Tuning an antibody Fv against a bAvd-like domain-containing protein

The starting design is an antibody Fv, paired heavy and light variable domains, seated on a mostly helical face of a bAvd-like domain-containing protein. Nothing here is measured: every structure and every effect on binding is a model's prediction.

Target sequence: MEKLVLYQKVYDFLLYLYPIIAKFPKYEKFTLQTQIKNCVIDLERCVIKANKSTAKKSNLYEADVLIEELKMLIRLAHDLRYINPKQYGVICGKIAEIGSLLGGLIKFAQSGR

Starting design: VH: EVQLQESGPSLVKPSQTLSLTCSVTGDSITRGAWSWIRKFPGNKLEYMGYIRVGRFTYYHPSLKSRISITRDTSKNQHYLQLSSVTTEDTATYYCANRRLYYWGEGTLVTVSA VL: DIVLTQSPATLSVTPGDSVSLSCRASQSVRAYLHWYQQKSHESPRLLIKYVEFLYSGIPSRFSGSGSGTDFTLSINSVETEDFGMYFCQQQDKNLKTFGGGTKLEIK

Computed backbone of the complex, before any changes:
């Protein structure tokens, strides 16, 4: 149940984020924009693997590391004025929701296995 | 697949700047973050910092005033500069990816008059 | 500012022995602790990620356990190629730190 919710939340986040980062300055297309996209895609890949493999905890821990990296990249985009304060607030809220769901899955995997 | 190789002078005089190159093959340096680590003669390992190709860097606090990590995406290389070196900077220097899954072969740099 | 303390500093064993190497953190690192091996004249090699998960290509005689502040690397039936240095490493948000290492040597 929560694994399907996490998968969907990350997918919806990618859909929300994609048009925002697409408007970054052209010289960021192959740098910050690509770094953010790859981070979210890698996060979704880890969620998929956690659902499908016996190494569930390892993939959940990788997802947790990717969330921290994503926070850092989004903070940089905000500090560089590529996203405005309202967008930054919404993005951070969505990341926090994903982080909370992931934290619950990690606790469950550590205790219920 | 991903390979890293350090290069640069093996001997540096005190007060000079240590400059090293990490050449990456098998992946583009725009796709991730890249680290420098050093091992002192007493087998102590120190994480020095990393760079993402969006101008984001992180440096060990004790090195922050002396360290610079840069890159050249056209050469697929990243660089370490450490200014004002002393004999205490004598170490084997490694480059690696941010998660430290892939390491270069290391290069010994001796700081001596 | 997380200090990792490894013990013992040196462990002398005969091939075939089973051994355990200790790593203690000055504060909880949760499950974000990794183990590395470094043989003479080689770069560090990742053995185990996230406490217990063997990295690709690492023999099953290696295993890891622990949580929070206390962690153990175990080698079941040490082989001659296992002699060398072993380091634990914690994954902080920004600052990664290594333990001082344990030297595994013959005899």
């Amino acid at each position: 149940m929560e694994k399907l919710v996490l998968y969907q939340k990350v997918y919806d986040f990618l859909l929300y984020l994609y048009p925002i980062i697409a408007k970054f300055p052209k010289y960021e297309k192959f740098t910050l924009q690509t770094q953010i996209k790859n981070c979210v895609i890698d996060l979704e890949r880890c969620v998929i693997k956690a659902n499908k493999s016996t190494a569930k905890k390892s993939n959940l821990y990788e997802a947790d590391v990717l969330i921290e990296e994503l926070k850092m990249l989004i903070r940089l985009a905000h500090d560089l004025r590529y996203i405005n304060p309202k967008q930054y607030g919404v993005i951070c809220g969505k990341i926090a929701e994903i982080g909370s769901l992931l934290g619950g899955l990690i606790k469950f995997a550590q205790s219920g296995r | 697949e991903v390979q890293l190789q350090e290069s640069g002078p093996s001997l540096v005089k005190p007060s000079q700047t240590l400059s090293l190159t990490c050449s990456v093959t098998g992946d583009s340096i725009t796709r991730g973050a890249w680290s420098w680590i050093r091992k002192f003669p007493g087998n102590k390992l120190e994480y020095m910092g990393y760079i993402r190709v969006g101008r984001f860097t992180y440096y060990h606090p004790s090195l922050k005033s002396r360290i610079s990590i840069t890159r050249d995406t056209s050469k697929n290389q990243h660089y370490l500069q450490l200014s004002s070196v002393t004999t205490e900077d004598t170490a084997t220097y490694y480059c690696a990816n941010r998660r430290l899954y892939y390491w270069g072969e290391g290069t010994l740099v001796t700081v001596s008059a | 500012d997380i200090v990792l303390t490894q013990s013992p500093a040196t462990l002398s064993v005969t091939p075939g022995d089973s051994v355990s190497l200790s790593c203690r953190a000055s504060q909880s690192v949760r499950a974000y602790l990794h183990w590395y091996q470094q043989k003479s004249h080689e770069s560090p090699r990742l053995l185990i990620k996230y406490v217990e998960f063997l990295y690709s290509g690492i023999p099953s005689r290696f295993s890891g356990s622990g949580s929070g502040t206390d962690f153990t690397l175990s080698i079941n039936s040490v082989e001659t190629e296992d002699f060398g240095m072993y380091f634990c490493q914690q994954q902080d948000k920004n600052l990664k730190t290594f333990g001082g290492g344990t030297k595994l040597e013959i005899k």

Numbering runs sequentially along each chain. Binder residues are labelled heavy or light, and all others belong to the target.

The light chain gathers around the target's Tyr61 and reaches Lys57, Ser58, Glu62 and Asp64. Heavy Arg98 and heavy Arg99, in the CDR-H3 loop, face the acidic patch of Glu62 and Glu69. CDR-H2 covers the hydrophobic Met72 and Leu76, and CDR-H1 meets Gln35. Each mutant is built on, and compared with, the baseline, the best design so far.

The mutant with light p.Tyr50His is predicted to be a far weaker hit than the baseline. This CDR-L2 tyrosine rests against Tyr61 and Glu62 and hydrogen-bonds to the latter. With histidine, the binder cannot be placed reliably. The shorter ring may fail to replace those contacts in this setting.

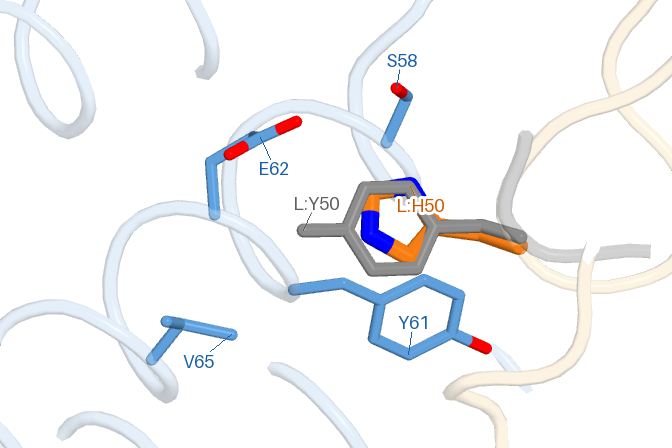
Light p.Tyr50His near Ser58, Tyr61 and Glu62, with the old side chain gray, the new one orange and target residues blue. Here and below, any dashes link polar atoms that lie close in one sampled model; the description keeps to bonds found in a majority of the models.

Carrying heavy p.Arg99Gln, the binder is expected to attach less firmly. The CDR-H3 arginine forms salt bridges with Glu62 and Glu69, whereas neutral glutamine only grazes Glu69. Heavy Val53 picks up Leu32 and Gln35, but that apparently cannot repay the lost charge pairing.

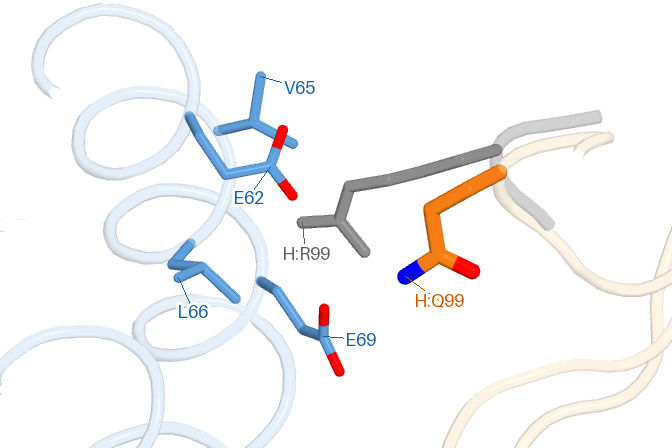
Heavy p.Arg99Gln with target Glu62, Val65, Leu66 and Glu69.

For light p.Glu52Tyr, the computed consequence is a large loss in complex formation. The CDR-L2 glutamate pairs with Lys57, and the mutant finds no dependable binding position. A bulky, uncharged ring is probably a poor partner for that lysine.

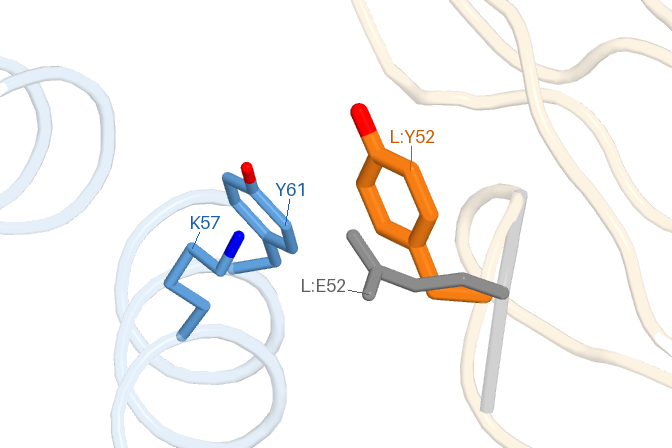
Light p.Glu52Tyr laid onto the earlier design's pose, beside target Lys57 and Tyr61.

Modelling light p.Tyr32Phe suggests much poorer binding. In CDR-L1, this tyrosine lies against Tyr61 and Asp64 and hydrogen-bonds to the aspartate. Phenylalanine lacks only the hydroxyl, yet the complex becomes uncertain, so this baseline seems to depend on that bond.

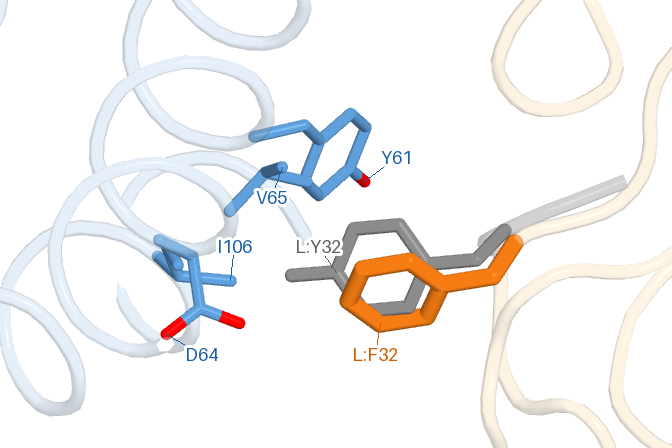
Light p.Tyr32Phe laid onto the earlier design's pose, beside target Tyr61, Asp64 and Val65.

Heavy p.Arg31Phe gives a far weaker predicted hit. The CDR-H1 arginine has no steady target contact here, and the mutant has no trustworthy placement. The contacts do not explain the loss.

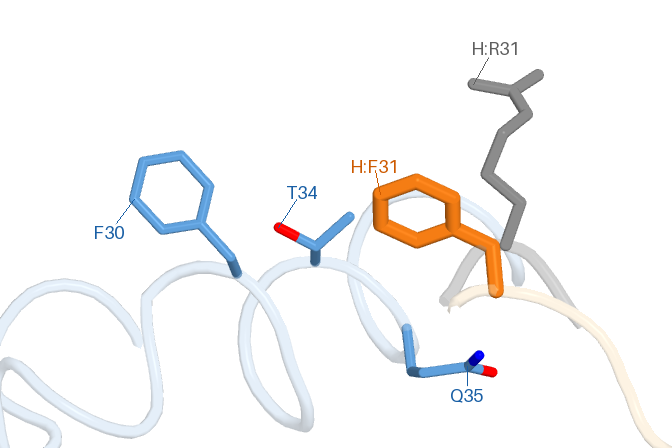
Heavy p.Arg31Phe with target Phe30, Thr34 and Gln35.

With heavy p.Phe56Leu, the binder is predicted to attach more firmly, and this mutant becomes the baseline. The CDR-H2 phenylalanine presses on Met72 and Leu76, while leucine only brushes them, and heavy Arg52 leaves Met72. Reduced contact does not itself explain a gain, though a smaller hydrophobic side chain may let the loop settle more comfortably.

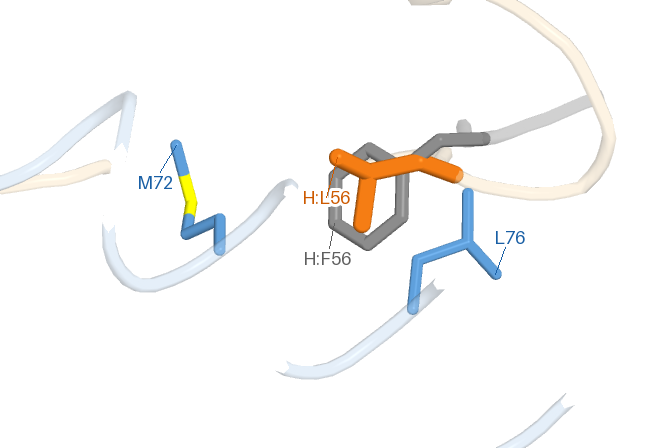
Heavy p.Phe56Leu with target Met72 and Leu76.

Light p.Tyr32Thr brings a large computed loss in complex formation. The tyrosine now touches Val65 as well as Tyr61 and Asp64, still hydrogen-bonding to the last. Threonine yields no reliable complex. It has a hydroxyl, but presumably one too close to the backbone to reach.

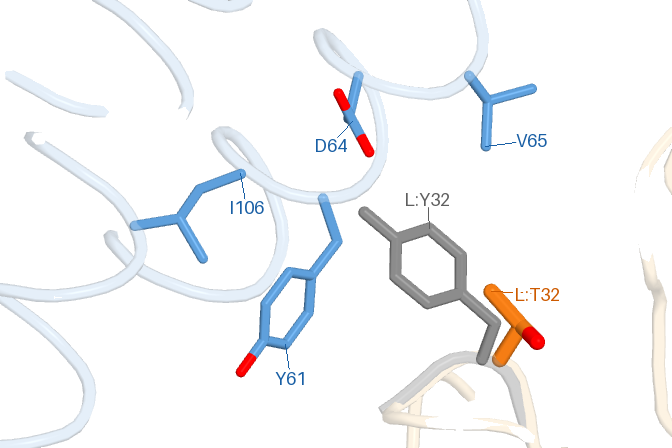
Light p.Tyr32Thr with target Tyr61, Asp64 and Val65.

The prediction for light p.Tyr32Gly is much poorer binding. Glycine removes both the ring lying on Tyr61 and Val65 and the hydroxyl serving Asp64, and the binder's position becomes unclear. Added loop flexibility may compound the loss.

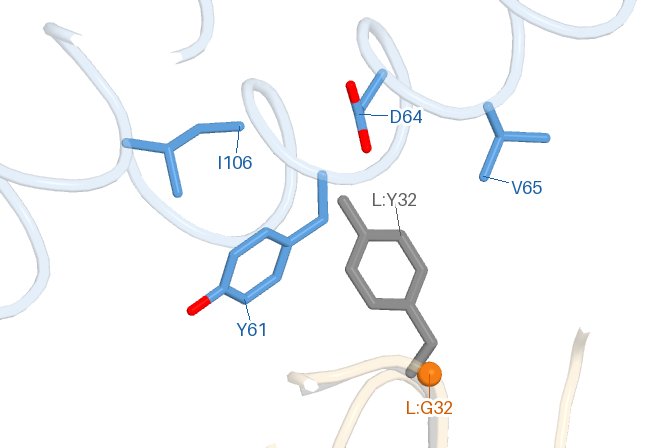
Light p.Tyr32Gly with target Tyr61, Asp64 and Val65.

The mutant with heavy p.Thr30Ser/light p.Ala31Pro is modelled as a weaker hit. In CDR-H1, serine keeps threonine's backbone hydrogen bond to Gln35, and in CDR-L1, proline touches Tyr61 as alanine does. Neighbouring light Tyr32, however, loses its packing against Tyr61. Proline's rigid backbone could be responsible, but this mutant cannot separate the two changes.

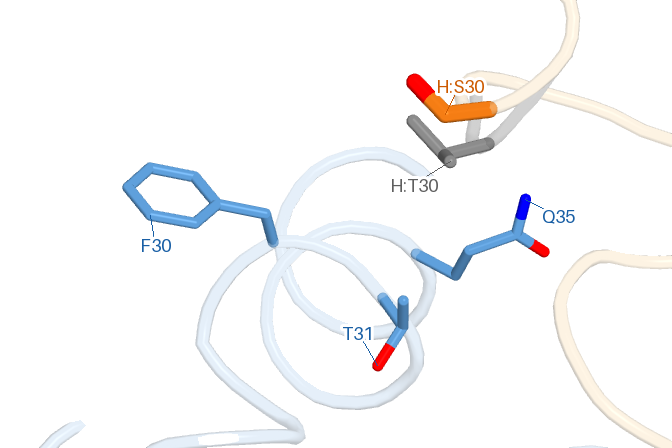
Heavy p.Thr30Ser with target Phe30, Thr31 and Gln35.

Carrying light p.Tyr50Asp, the binder is expected to attach far less firmly. Tyrosine's packing against Tyr61 and hydrogen bond to Glu62 give way to an unresolved arrangement. Aspartate offers no ring and would put negative charge near Glu62, probably a poor match.

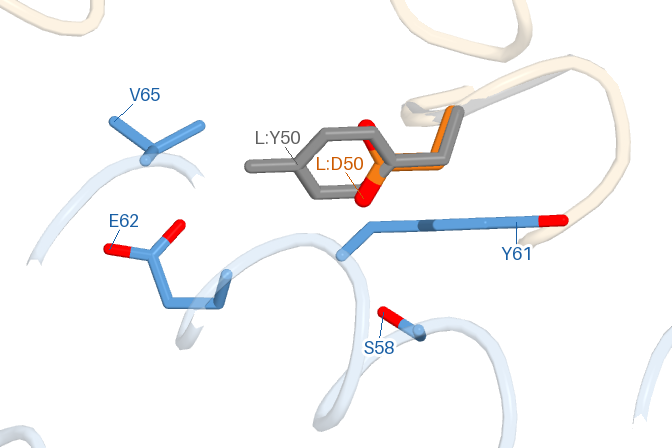
Light p.Tyr50Asp laid onto the earlier design's pose, beside target Ser58, Tyr61 and Glu62.

For heavy p.Arg52Leu/light p.Tyr50His, the predicted consequence is a gain in complex formation, and both changes enter the baseline. Heavy Arg52, in CDR-H2, has a salt bridge to Glu69, a hydrogen bond to Gln35 and packing against Gln35 and Leu73. Leucine gives up the charge, nestles against Glu69, Met72 and Leu73, and makes a backbone hydrogen bond to Gln35. Light His50 trades tyrosine's hydrogen bond to Glu62 for one to Ser58, and rests against Ser58, Tyr61 and Glu62.

The surroundings shift too. Heavy Val53 and heavy Leu56 gain Leu73, and heavy Thr30 bonds to Asn38 instead of Gln35, while heavy Val53 leaves Thr31 and heavy Arg55 leaves Leu80. The same histidine is very costly in the starting design, so its effect appears to depend on context. Neither change can take the credit alone.

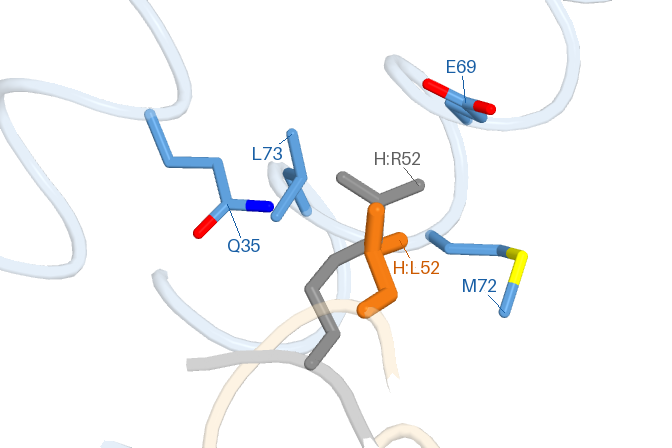
Heavy p.Arg52Leu with target Gln35, Glu69, Met72 and Leu73.

Modelling heavy p.Gly54Glu suggests better binding, and it joins the baseline. The CDR-H2 glycine has no steady contact, and glutamate only skims Thr31 and Leu76, while heavy Val53 gains Gln35. The benefit may be indirect, since replacing glycine can steady a loop.

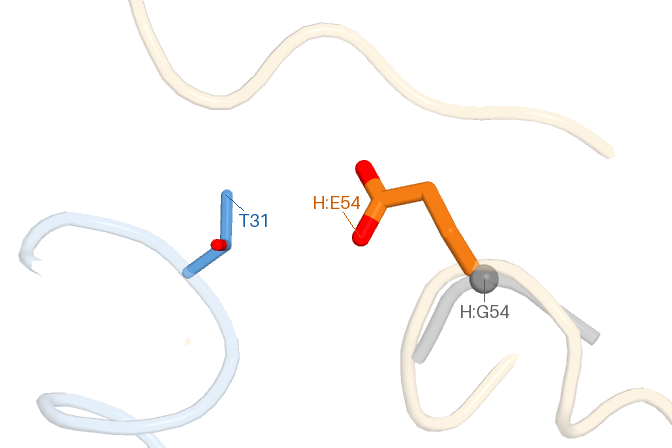
Heavy p.Gly54Glu with target Thr31.

Heavy p.Gly32Tyr/light p.Glu52Asp makes a weaker predicted hit. The CDR-H1 tyrosine retains glycine's backbone hydrogen bond to Gln35, and aspartate retains the salt bridge to Lys57. Elsewhere, heavy Arg55 gains a salt bridge to Glu28, heavy Arg99 gains Leu66 but loses its bond to the Glu62 backbone, and light Phe53 slips off Lys57. Either change could lie behind the loss.

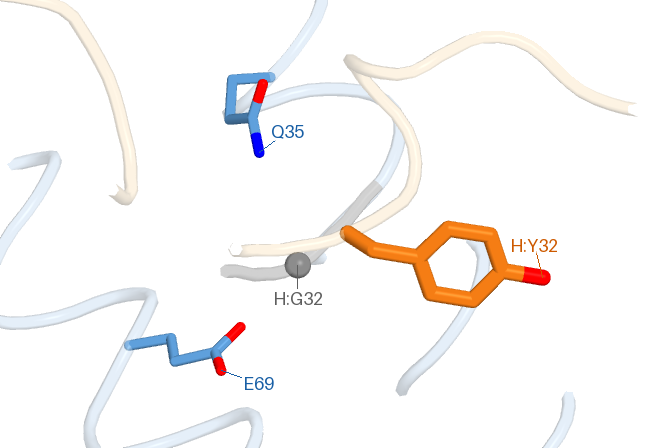
Heavy p.Gly32Tyr with target Gln35 and Glu69.

With heavy p.Arg31Leu, the binder is expected to attach less firmly. By now this arginine lies against Asn38 and forms a salt bridge with Asp42, although it sits near the like-charged Arg45. Leucine keeps only the Asn38 contact, suggesting that the salt bridge outweighs the repulsion.

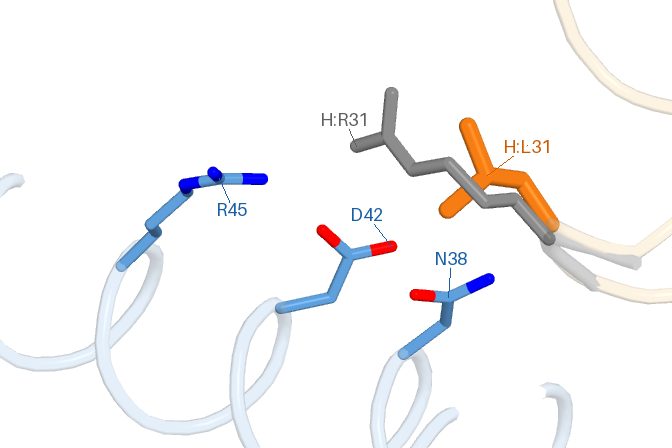
Heavy p.Arg31Leu with target Asn38, Asp42 and Arg45.

Heavy p.Tyr50Thr/heavy p.Leu52Met brings a computed loss in complex formation. Both CDR-H2 positions let go of Met72: threonine has no steady contact, while methionine keeps Gln35, Glu69 and Leu73. Heavy Thr30 loses a hydrogen bond to Asn38, heavy Arg31 its packing there, and heavy Val53 its contact with Leu32. Light Arg30 gains a salt bridge to Asp64. Reduced cover over Met72 is a plausible cause, though neither change is isolated.

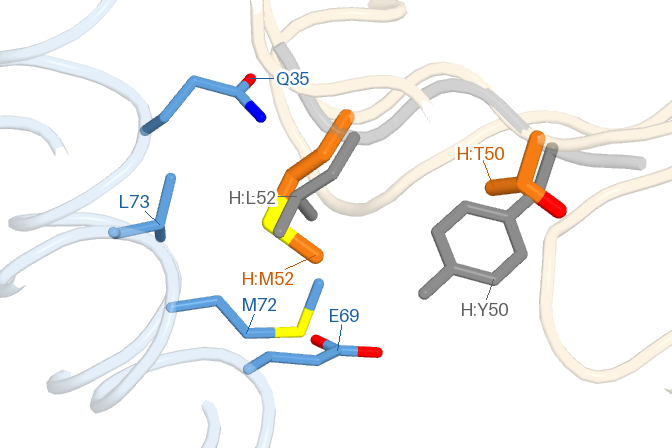
Heavy p.Tyr50Thr/heavy p.Leu52Met with target Gln35, Glu69, Met72 and Leu73.

Modelling light p.Tyr32Phe on the present baseline suggests essentially unchanged binding, and tyrosine stays. The ring still meets Tyr61, while the hydrogen bond to Asp64 disappears. This change is very damaging in the starting design, so the remodelled interface probably relies less on that hydroxyl.

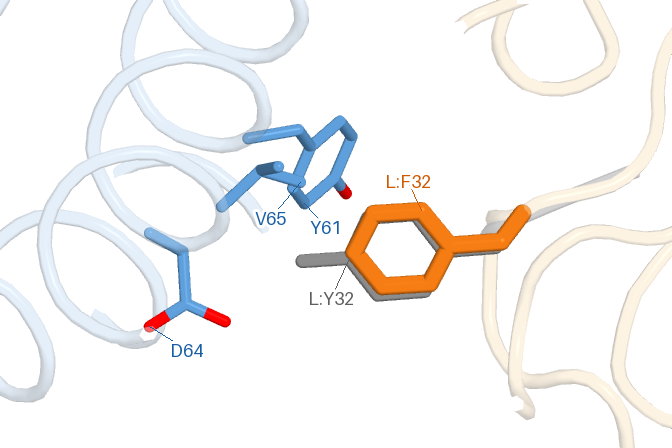
Light p.Tyr32Phe with target Tyr61, Asp64 and Val65.

The mutant with heavy p.Gly32Thr is predicted to be a far weaker hit. Glycine's backbone hydrogen bond to Gln35 is replaced by glancing contact with Gln35 and Glu69. Asn38 loses a hydrogen bond from heavy Thr30 and packing from heavy Arg31, and heavy Val53 leaves Leu32. Since tyrosine preserves the backbone bond here, threonine's branching close to the backbone may matter more than size.

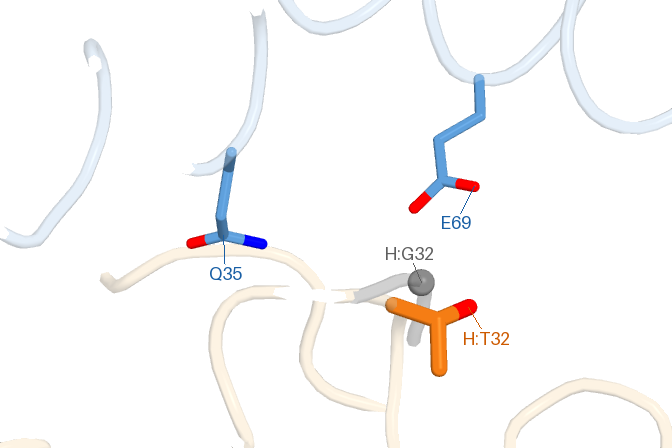
Heavy p.Gly32Thr with target Gln35 and Glu69.

Carrying heavy p.Thr30Ser, the binder is expected to attach about as firmly, and the baseline stands. Serine keeps the backbone hydrogen bond to Asn38, gives up threonine's other bond there and its Thr34 contact, and bonds to the Phe30 backbone. Heavy Arg31 gains packing against Asp42 as heavy Val53 leaves Leu32, and the exchanges seem to cancel.

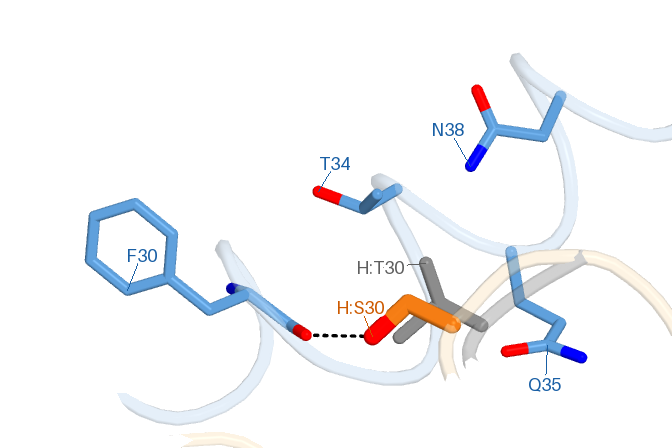
Heavy p.Thr30Ser with target Phe30, Thr34, Gln35 and Asn38.

The best design overall carries heavy p.Arg52Leu/heavy p.Gly54Glu/heavy p.Phe56Leu/light p.Tyr50His. It is predicted to bind far better than the start, with a confidently modelled interface.

Final design: VH: EVQLQESGPSLVKPSQTLSLTCSVTGDSITRGAWSWIRKFPGNKLEYMGYILVERLTYYHPSLKSRISITRDTSKNQHYLQLSSVTTEDTATYYCANRRLYYWGEGTLVTVSA VL: DIVLTQSPATLSVTPGDSVSLSCRASQSVRAYLHWYQQKSHESPRLLIKHVEFLYSGIPSRFSGSGSGTDFTLSINSVETEDFGMYFCQQQDKNLKTFGGGTKLEIK

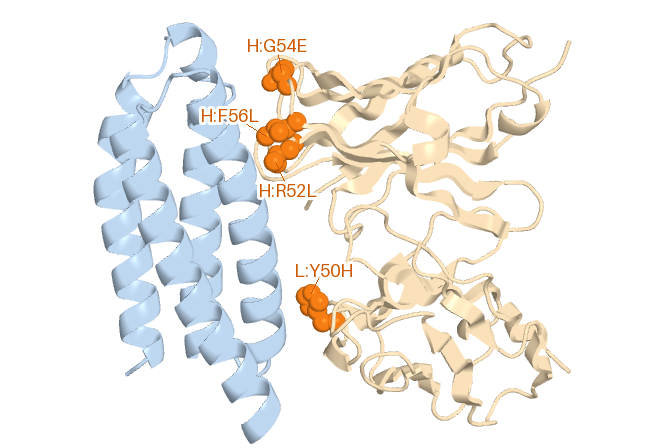
The whole final complex, with the target pale blue, the binder pale orange and side chains that differ from the start as orange spheres.

Against this target, the predictions favor moderately sized hydrophobic side chains over Met72, Leu73 and Leu76, supplied by heavy Leu52, heavy Val53 and heavy Leu56, with the ring of heavy Tyr50 alongside. They prefer glutamate to glycine at heavy position 54. The acidic residues call for positive partners: heavy Arg99 and framework light Lys49 at Glu62, heavy Arg98 at Glu69, and heavy Arg31 at Asp42. Near Gln35 and Asn38, the models favor heavy Gly32 and a small hydroxyl-bearing residue at heavy position 30.

Around Tyr61, the predictions favor rings at light positions 32 and 50, with an acid at light position 52 for Lys57. They disfavor removing those rings or that acid, neutralizing heavy Arg31 or heavy Arg99, and placing threonine at heavy position 32. Which ring will serve depends on the rest of the interface: light His50 and light Phe32 are accommodated only in designs with the remodelled CDR-H2.